User: Which surface of the bacterial ribonuclease P protein component does this antibody Fv cover?

Target: MSGFSLRKDERILKGPHFKEVLTKGEKFQTGNFTVIFNPNDADKNRLGITVSKKVGNAVKRNRVKRLVREFFRLNKTQIPCCHDIVFIAKKGAASLNYFTLYEELKGFLE

Starting Fv: VH: QVQLVQSGAEVKKPGASVKVSCKAFGYTFTDYDMHWVRQAPGQGLEWVGWINAGTGETNYAQKFQGRVTMTRDTSISTAYMELSRLRSDDTAVYYCARTDDTKPQADIWGQGTMVTVSS VL: DIQMTQSPSSVSASVGDRVTIACRASESVGIFLNWYQQRPGKAPQLLIYAATFLESGVPSRFSGSGSGTDFTLTINSLQPEDFATYYCQQLGDKSSTFGGGTKLEIK

This is the structural model for those sequences.
């Protein structure tokens, strides 16, 4: 695995902040994700990812996180600013590749 | 360092088969897809197909369906492309190239294997 | 299969020039378009992926644009080492197709 693909300031790093998004944010459902948007007071979008053990073992869960991080990185200028955005993976997310993930999530892009 | 090292040049007669190998170094072989791309002398690049190194799933360009078989041996991190019923217009350099199916790119290429088909 | 049409087939330019190369897909490929440089006798090297993103180590004089069916590679301030053949590639879930190539000759 090569190095970090997102900048540190593009991630939701703190547990209480993460909880705020989950409780206050607007929720959207896709086939393999719940996606939650909460407005922030930063100058950029920030990404959080939750992948439960229902999705699979650690390898599968980390792969799902890589997929979501890549989607965010490649499309960050087209995601409406400025929000803290949490992706909650559903059970079927482990079967996605980048192309099928893009098709599922492109509706969030402008 | 990440690299792909291919087998050496081959000379074959029409009607024969050739099997080209591509050995991966410096990364987890089973996490990536391996593509095969050929280039006839003086011509452009032509996609032949891919194999998922982890699952063994394959897809071939329609032109090669029925003549190409892609396999891999995960114990030695090596992908193979076998092309059968060779014709003179199969003369080309054959490249392997990896892609990560979590990213839309082919970032590492092998050095190429020249396959010459002549009577 | 998706057809990729690349133009021009060749171009001759001087050091310092701006060169553009076009690639057109027969149907939408979204952002899934790569650009490669191939020097004589060498394997292709990735320049740009996902239409607009520079691969690590690629000089910033290279840029890509477009989405859907129409894509452009631009080389600003052409350098002597840029003479090569350039290919676009549609890279999809199940398959891939290359354009016919553009040979860039530097005067």
């Amino acid at each position: 695995m090569s190095g970090f693909s997102l900048r540190k300031d593009e991630r939701i790093l703190k547990g209480p902040h993460f909880k705020e998004v989950l409780t206050k944010g607007e929720k959207f459902q896709t086939g393999n994700f719940t996606v939650i948007f909460n407005p922030n007071d930063a100058d950029k979008n920030r990404l959080g990812i939750t992948v439960s053990k229902k999705v699979g073992n650690a390898v599968k869960r980390n792969r799902v996180k890589r997929l979501v991080r890549e989607f965010f990185r490649l499309n960050k200028t087209q995601i409406p600013c400025c929000h803290d955005i949490v992706f909650i993976a559903k059970k079927g997310a482990a079967s996605l590749n980048y192309f099928t993930l893009y098709e599922e999530l492109k509706g969030f892009l402008e | 360092q990440v690299q792909l090292v291919q087998s050496g040049a081959e000379v074959k007669k029409p009607g024969a088969s050739v099997k080209v190998s591509c050995k991966a170094f410096g990364y987890t072989f089973t996490d990536y897809d391996m593509h095969w791309v050929r280039q006839a002398p003086g011509q452009g690049l032509e996609w032949v197909g891919w194999i998922n190194a982890g699952t063994g799933e394959t897809n071939y360009a329609q032109k090669f369906q029925g003549r190409v078989t892609m396999t891999r041996d995960t114990s030695i991190s090596t992908a193979y492309m076998e092309l059968s019923r060779l014709r003179s217009d199969d003369t080309a350099v054959y490249y392997c190239a990896r892609t990560d199916d979590t990213k839309p790119q082919a970032d590492i290429w092998g050095q190429g294997t020249m396959v010459t088909v002549s009577s | 299969d998706i057809q990729m049409t690349q133009s021009p087939s060749s171009v001759s330019a001087s050091v310092g020039d701006r060169v553009t190369i076009a690639c057109r897909a027969s149907e939408s490929v979204g952002i899934f378009l790569n650009w490669y440089q191939q020097r004589p006798g060498k394997a292709p090297q990735l320049l740009i992926y996902a239409a607009t993103f520079l691969e690590s180590g690629v000089p910033s004089r290279f840029s890509g644009s477009g989405s859907g069916t129409d894509f452009t590679l631009t080389i600003n301030s052409l350098q002597p080492e840029d003479f090569a053949t350039y290919y676009c590639q549609q890279l999809g879930d199940k398959s891939s197709t290359f354009g016919g190539g553009t040979k860039l000759e530097i005067k």

Advisor: A mostly helical patch, with hydrophobic L74, Y98 and F99 alongside charged R63, E70 and R73. Target residues have no prefix; H: and L: mark the antibody's heavy and light chains, each numbered sequentially. All structures and outcomes here are computed predictions, unverified by measurement.

User: H:T102 rests against R63 and L67, and L:F53 against L74. Do H:T102H and L:F53L push affinity up or down?

Advisor: Far down, by prediction. The variant cannot be placed reliably, so contacts offer no explanation.

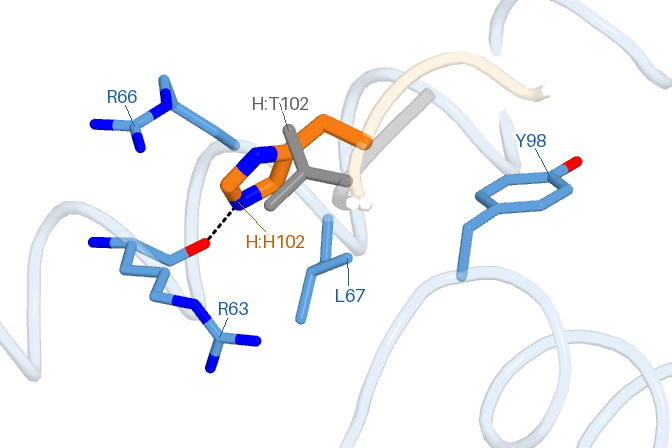
H:T102H near R63 and L67, with the old side chain gray, the new orange and target residues blue. Throughout, dashed lines are the polar contacts of just the one model drawn; the description keeps to bonds found in a majority of the models.

User: H:K103 touches E70. Is binding preserved, improved or reduced following H:K103R, plus L:F53H at the L74 contact?

Advisor: Improved, in the prediction, making this the running best. Arginine forms a salt bridge with E70, despite positive R73 nearby, and histidine adds a hydrogen bond to L74's backbone. Either could contribute.

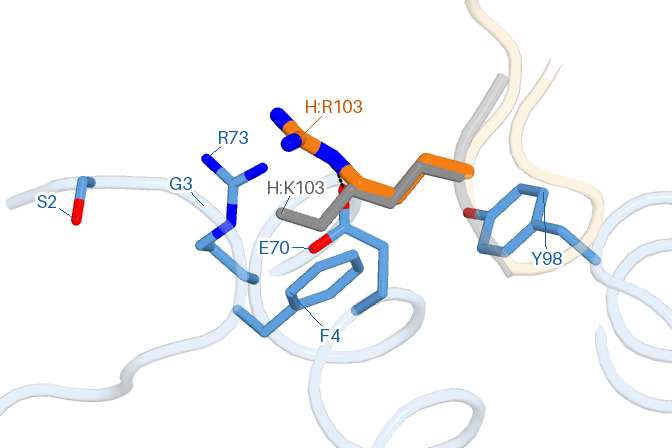
H:K103R near F4, E70 and R73.

User: L:I31 touches Y102; L:F32 meets Y98, F99 and Y102; L:D93 hydrogen-bonds to N97 and touches F99. Do L:I31V, L:F32W and L:D93V strengthen, weaken or preserve binding?

Advisor: They greatly weaken it, by this computed estimate. No dependable arrangement emerges, and no single substitution can be blamed.

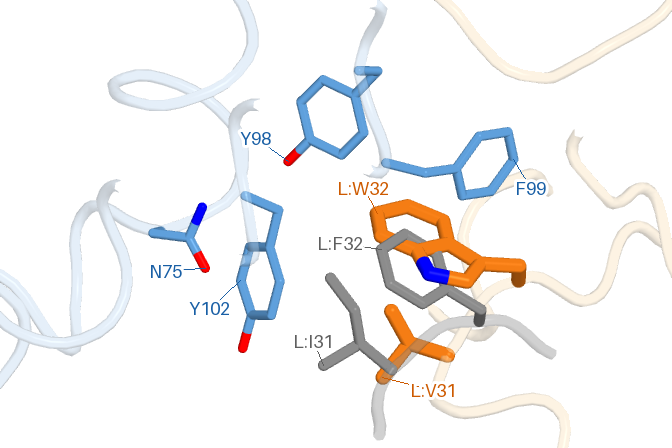
L:F32W and L:I31V near Y98, F99 and Y102.

User: H:P104 nestles against L74, Y98 and F99. True or false: with H:P104L, plus L:H53I and L:D93I at the L74 and N97 hydrogen bonds, the antibody binds less well than the running best.

Advisor: True, it is predicted to bind far less well. Its placement is uncertain, but losing proline's rigidity or the polar side chains could matter.

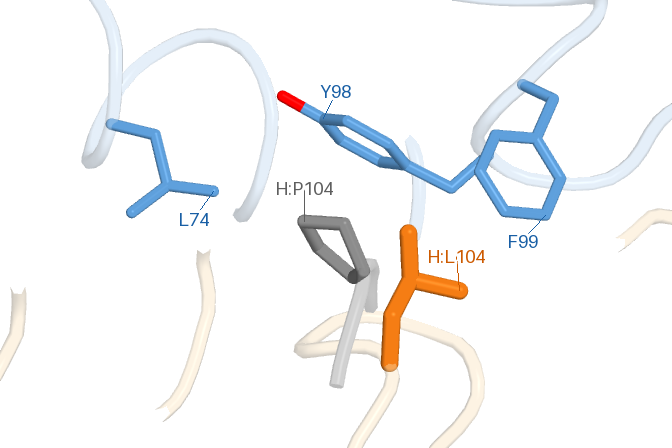
H:P104L near L74, Y98 and F99.

User: L:V29 and L:G30 make no lasting contact, while L:H53 bonds to L74. Predict the outcome of L:V29I, L:G30K and L:H53F on complex formation.

Advisor: It is predicted to be about unaffected, so the running best stays. Lysine reaches Y102 and forms a salt bridge with E103, though near positive K106. L:A50 gains contact with L74, but the histidine's hydrogen bond and L:I31's contact with Y102 disappear. Gains and losses may cancel.

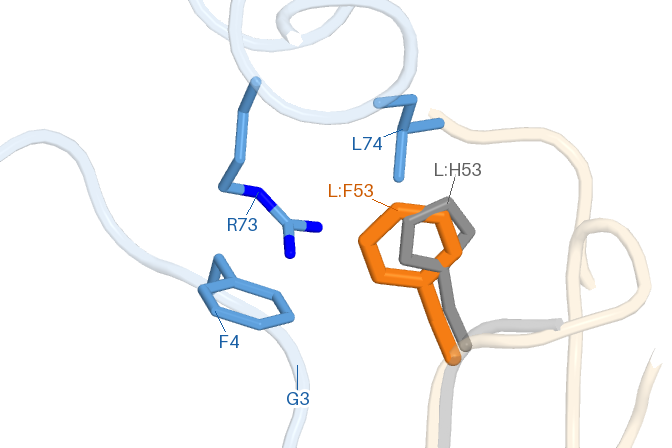
L:H53F near R73 and L74.

User: H:D101 forms a salt bridge with R63, touches N97 and shares a backbone hydrogen bond with Y98. H:T102 meets R63 and L67; L:L91 grazes F99. Evaluate the effect of H:D101E, H:T102A and L:L91F on affinity.

Advisor: Predicted affinity decreases sharply. Without a trustworthy structure, the cause remains open.

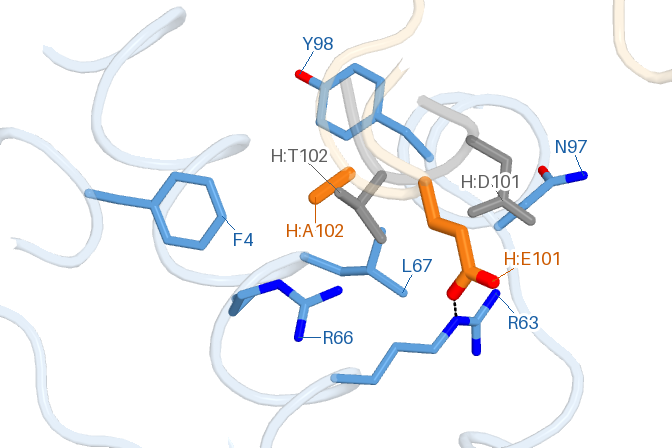
H:T102A and H:D101E near R63, L67 and N97.

User: Does L:H53F alone, replacing the histidine bonded to L74, push affinity up or down?

Advisor: Down, as modelled. Phenylalanine lies against F4 and L74, and L:A50 also reaches L74, but the hydrogen bond and L:I31's contact with Y102 go. Those losses probably dominate in this setting, suggesting that L:V29I and L:G30K together compensate in the earlier variant.

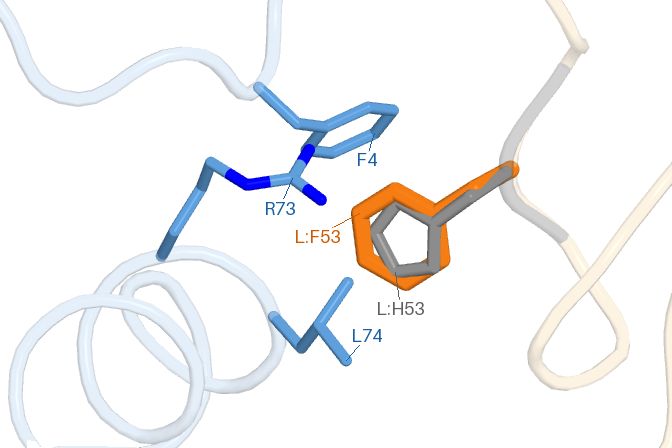
L:H53F near F4, R73 and L74.

User: L:D93 engages N97 and F99. Is binding preserved, improved or reduced following L:D93G?

Advisor: Reduced, by prediction. Glycine loses the N97 hydrogen bond and only brushes F99, while H:P104 also loses contact with F99. Aspartate seems to help seat both loops.

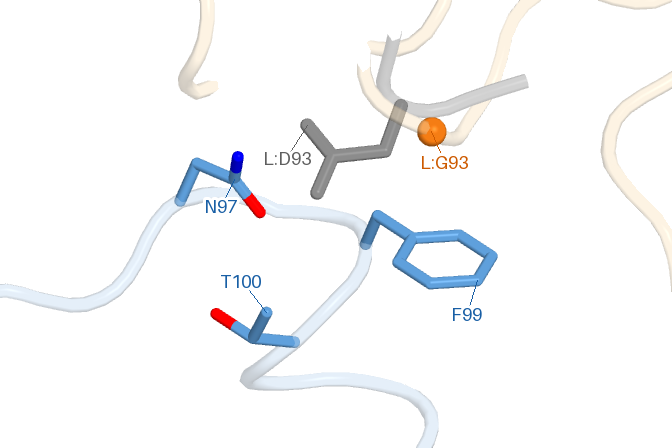
L:D93G near N97, F99 and T100.

User: H:D101 pairs with R63, H:R103 with E70, and L:H53 with L74. What is your estimate for H:D101T, H:R103G and L:H53F: stronger, weaker or preserved binding?

Advisor: Weaker, as computed. Threonine hydrogen-bonds to R63 and keeps the Y98 backbone bond, but glycine merely skims E70, Y98 and F99. H:T102 gains R66 and L:A50 gains L74, while L:I31 loses Y102. Losing the E70 salt bridge or the L74 hydrogen bond may be responsible.

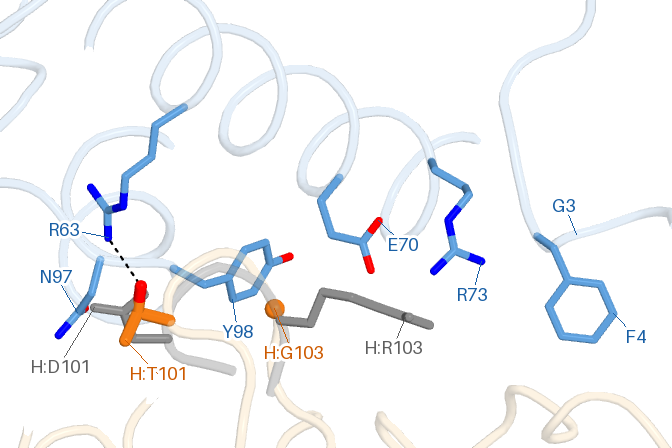
H:D101T and H:R103G near R63, E70 and Y98.

User: L:I31 leans on Y102. True or false: with L:I31N, the antibody no longer binds as well as the running best.

Advisor: False; it is predicted to bind better, and becomes the running best. Asparagine hydrogen-bonds to N75, so a polar partner apparently suits this spot more than hydrophobic contact with Y102.

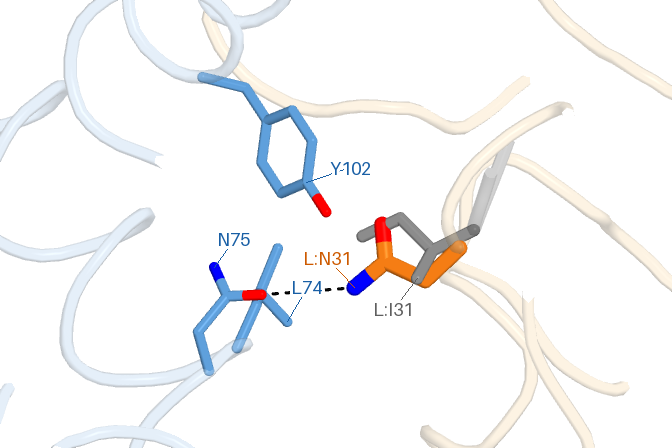
L:I31N near L74, N75 and Y102.

User: H:D33 has no stable contact. H:R103 now touches F4 as well as E70, and L:H53 simply rests against L74. Predict the outcome of H:D33Y, H:R103K and L:H53F.

Advisor: Complex formation is predicted to be disfavoured. Tyrosine hardly reaches N97, and phenylalanine stays against L74. Lysine touches E70 without the salt bridge, and L:N31 loses its bond to N75; these polar losses may contribute.

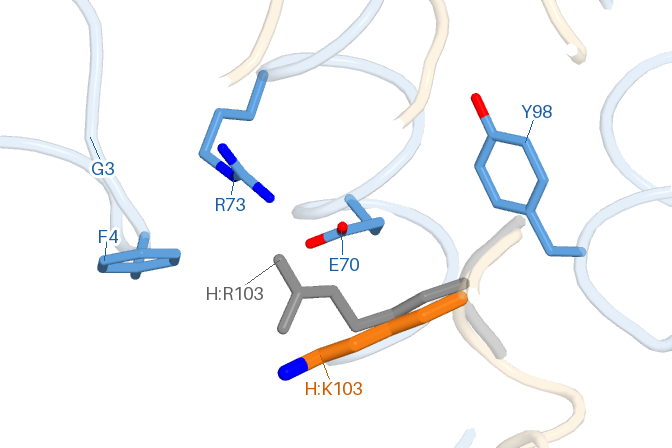
H:R103K near F4, E70 and R73.

User: L:Y49 hydrogen-bonds to R73 and, like L:H53, touches L74; L:L91 meets F99. Evaluate the effect of L:Y49W, L:H53G and L:L91Y.

Advisor: Expected affinity decreases greatly. No reliable binding geometry emerges, so crowding by the larger rings or a gap left by glycine is only conjecture.

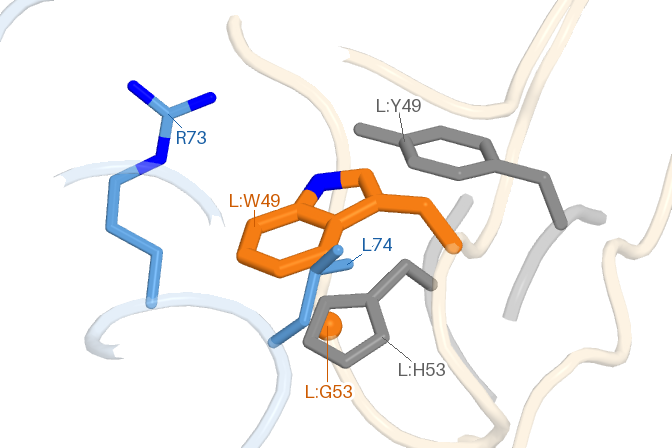
L:Y49W and L:H53G near R73 and L74.

User: H:P104 sits among L74, Y98 and F99, L:H53 against L74, and L:D93 against N97 and F99. Do H:P104I, L:H53M and L:D93T push affinity up or down?

Advisor: Steeply down, by prediction, with the complex too uncertain to interpret. The variant containing H:P104L alters the same positions and fares similarly, but neither isolates proline's role.

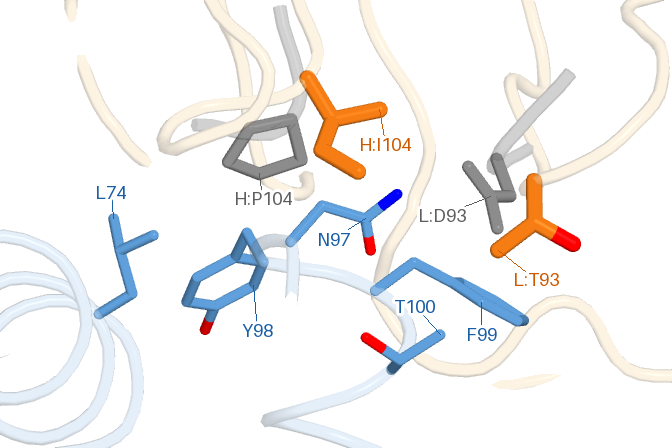
H:P104I and L:D93T near L74, N97 and F99.

User: H:T99 makes no persistent contact, H:R103 engages F4 and E70, and L:H53 touches L74. Is binding preserved, improved or reduced following H:T99Q, H:R103K and L:H53F?

Advisor: Improved, as modelled, and all three substitutions enter the running best. Glutamine just brushes F99, lysine touches E70 without a salt bridge, and phenylalanine covers L74. These contacts do not explain the gain. The same two reversions fare worse alongside H:D33Y, so context matters; perhaps glutamine helps shape the heavy-chain loop.

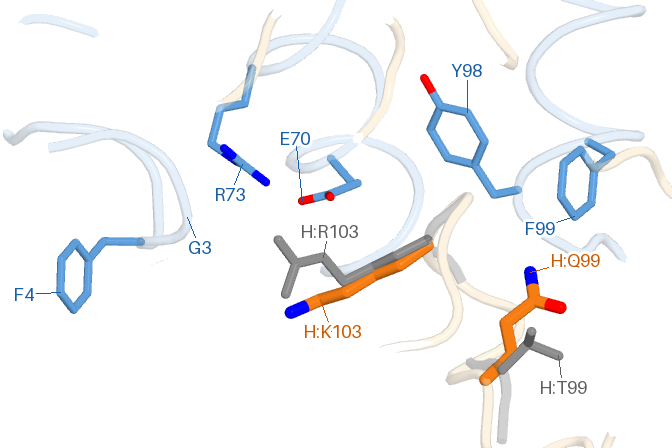
H:R103K and H:T99Q near E70, Y98 and F99.

User: H:D101 still has its R63 salt bridge, N97 contact and Y98 backbone bond. Does H:D101T alone strengthen, weaken or preserve binding?

Advisor: It strengthens predicted binding and joins the running best. Threonine keeps the backbone bond, gives up N97 and hydrogen-bonds to R63. A neutral hydroxyl may cost less to withdraw from water than a carboxylate. The earlier setback involving H:D101T therefore probably reflects its companions or background.

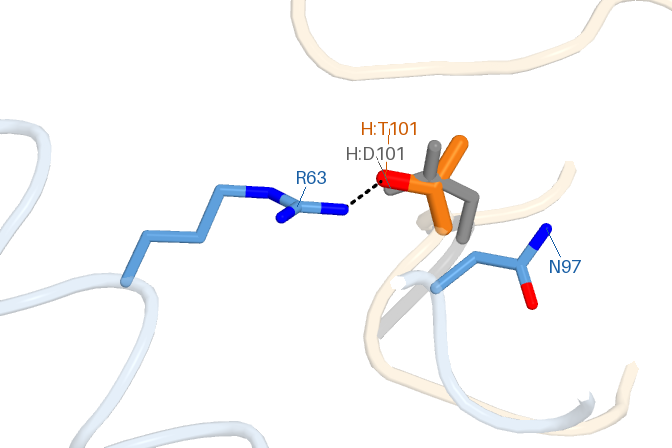
H:D101T near R63 and N97.

User: H:Q99 grazes F99, L:F32 meets Y98, F99 and Y102, and L:Y49 engages R73 and L74. True or false: with H:Q99Y, L:F32L and L:Y49N, binding falls below the running best.

Advisor: True, predicted binding is far weaker. H:Y99 finds no lasting contact, leucine loses Y102, and asparagine scarcely reaches E70, R73 and L74. Shrinking the light-chain aromatics plausibly loosens the interface, though their effects are not separated.

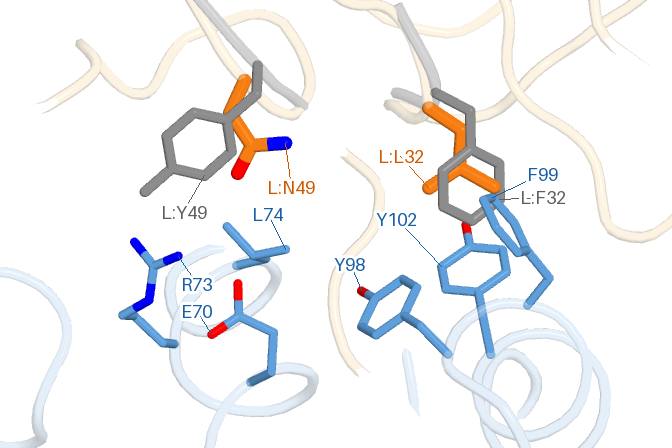
L:F32L and L:Y49N near R73, L74, Y98 and Y102.

User: Which variant is best overall?

Advisor: The one carrying H:T99Q, H:D101T and L:I31N, with H:K103 and L:F53 back as they start. It ranks far above the starting Fv, and its interface is predicted with confidence.

Final Fv: VH: QVQLVQSGAEVKKPGASVKVSCKAFGYTFTDYDMHWVRQAPGQGLEWVGWINAGTGETNYAQKFQGRVTMTRDTSISTAYMELSRLRSDDTAVYYCARQDTTKPQADIWGQGTMVTVSS VL: DIQMTQSPSSVSASVGDRVTIACRASESVGNFLNWYQQRPGKAPQLLIYAATFLESGVPSRFSGSGSGTDFTLTINSLQPEDFATYYCQQLGDKSSTFGGGTKLEIK

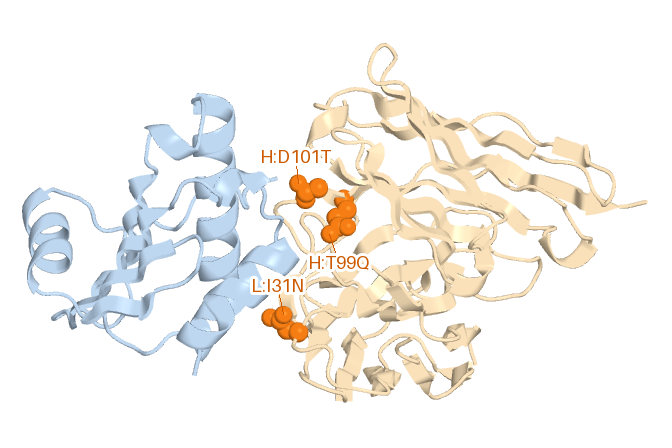
The whole final complex, with the target pale blue, the binder pale orange and side chains differing from the start as orange spheres.

User: What does this target want from a binder?

Advisor: The predictions favour rings over its hydrophobic patch: H:P104 against L74, Y98 and F99, L:F32 against Y98, F99 and Y102, and L:Y49 against L74 while bonding to R73. Support for these, and for small H:T102 beside L67, comes only from combined substitutions.

Single substitutions support compact hydrogen-bonding side chains around that patch: H:T101 for R63, L:N31 for N75 and L:D93 for N97. A long positive side chain at H:103 suits E70, and histidine or phenylalanine at L:53 suits L74, depending on context.

The predictions argue against stripping L:D93 to glycine, resizing several central side chains at once, or assuming that a salt bridge always beats a neutral hydrogen bond.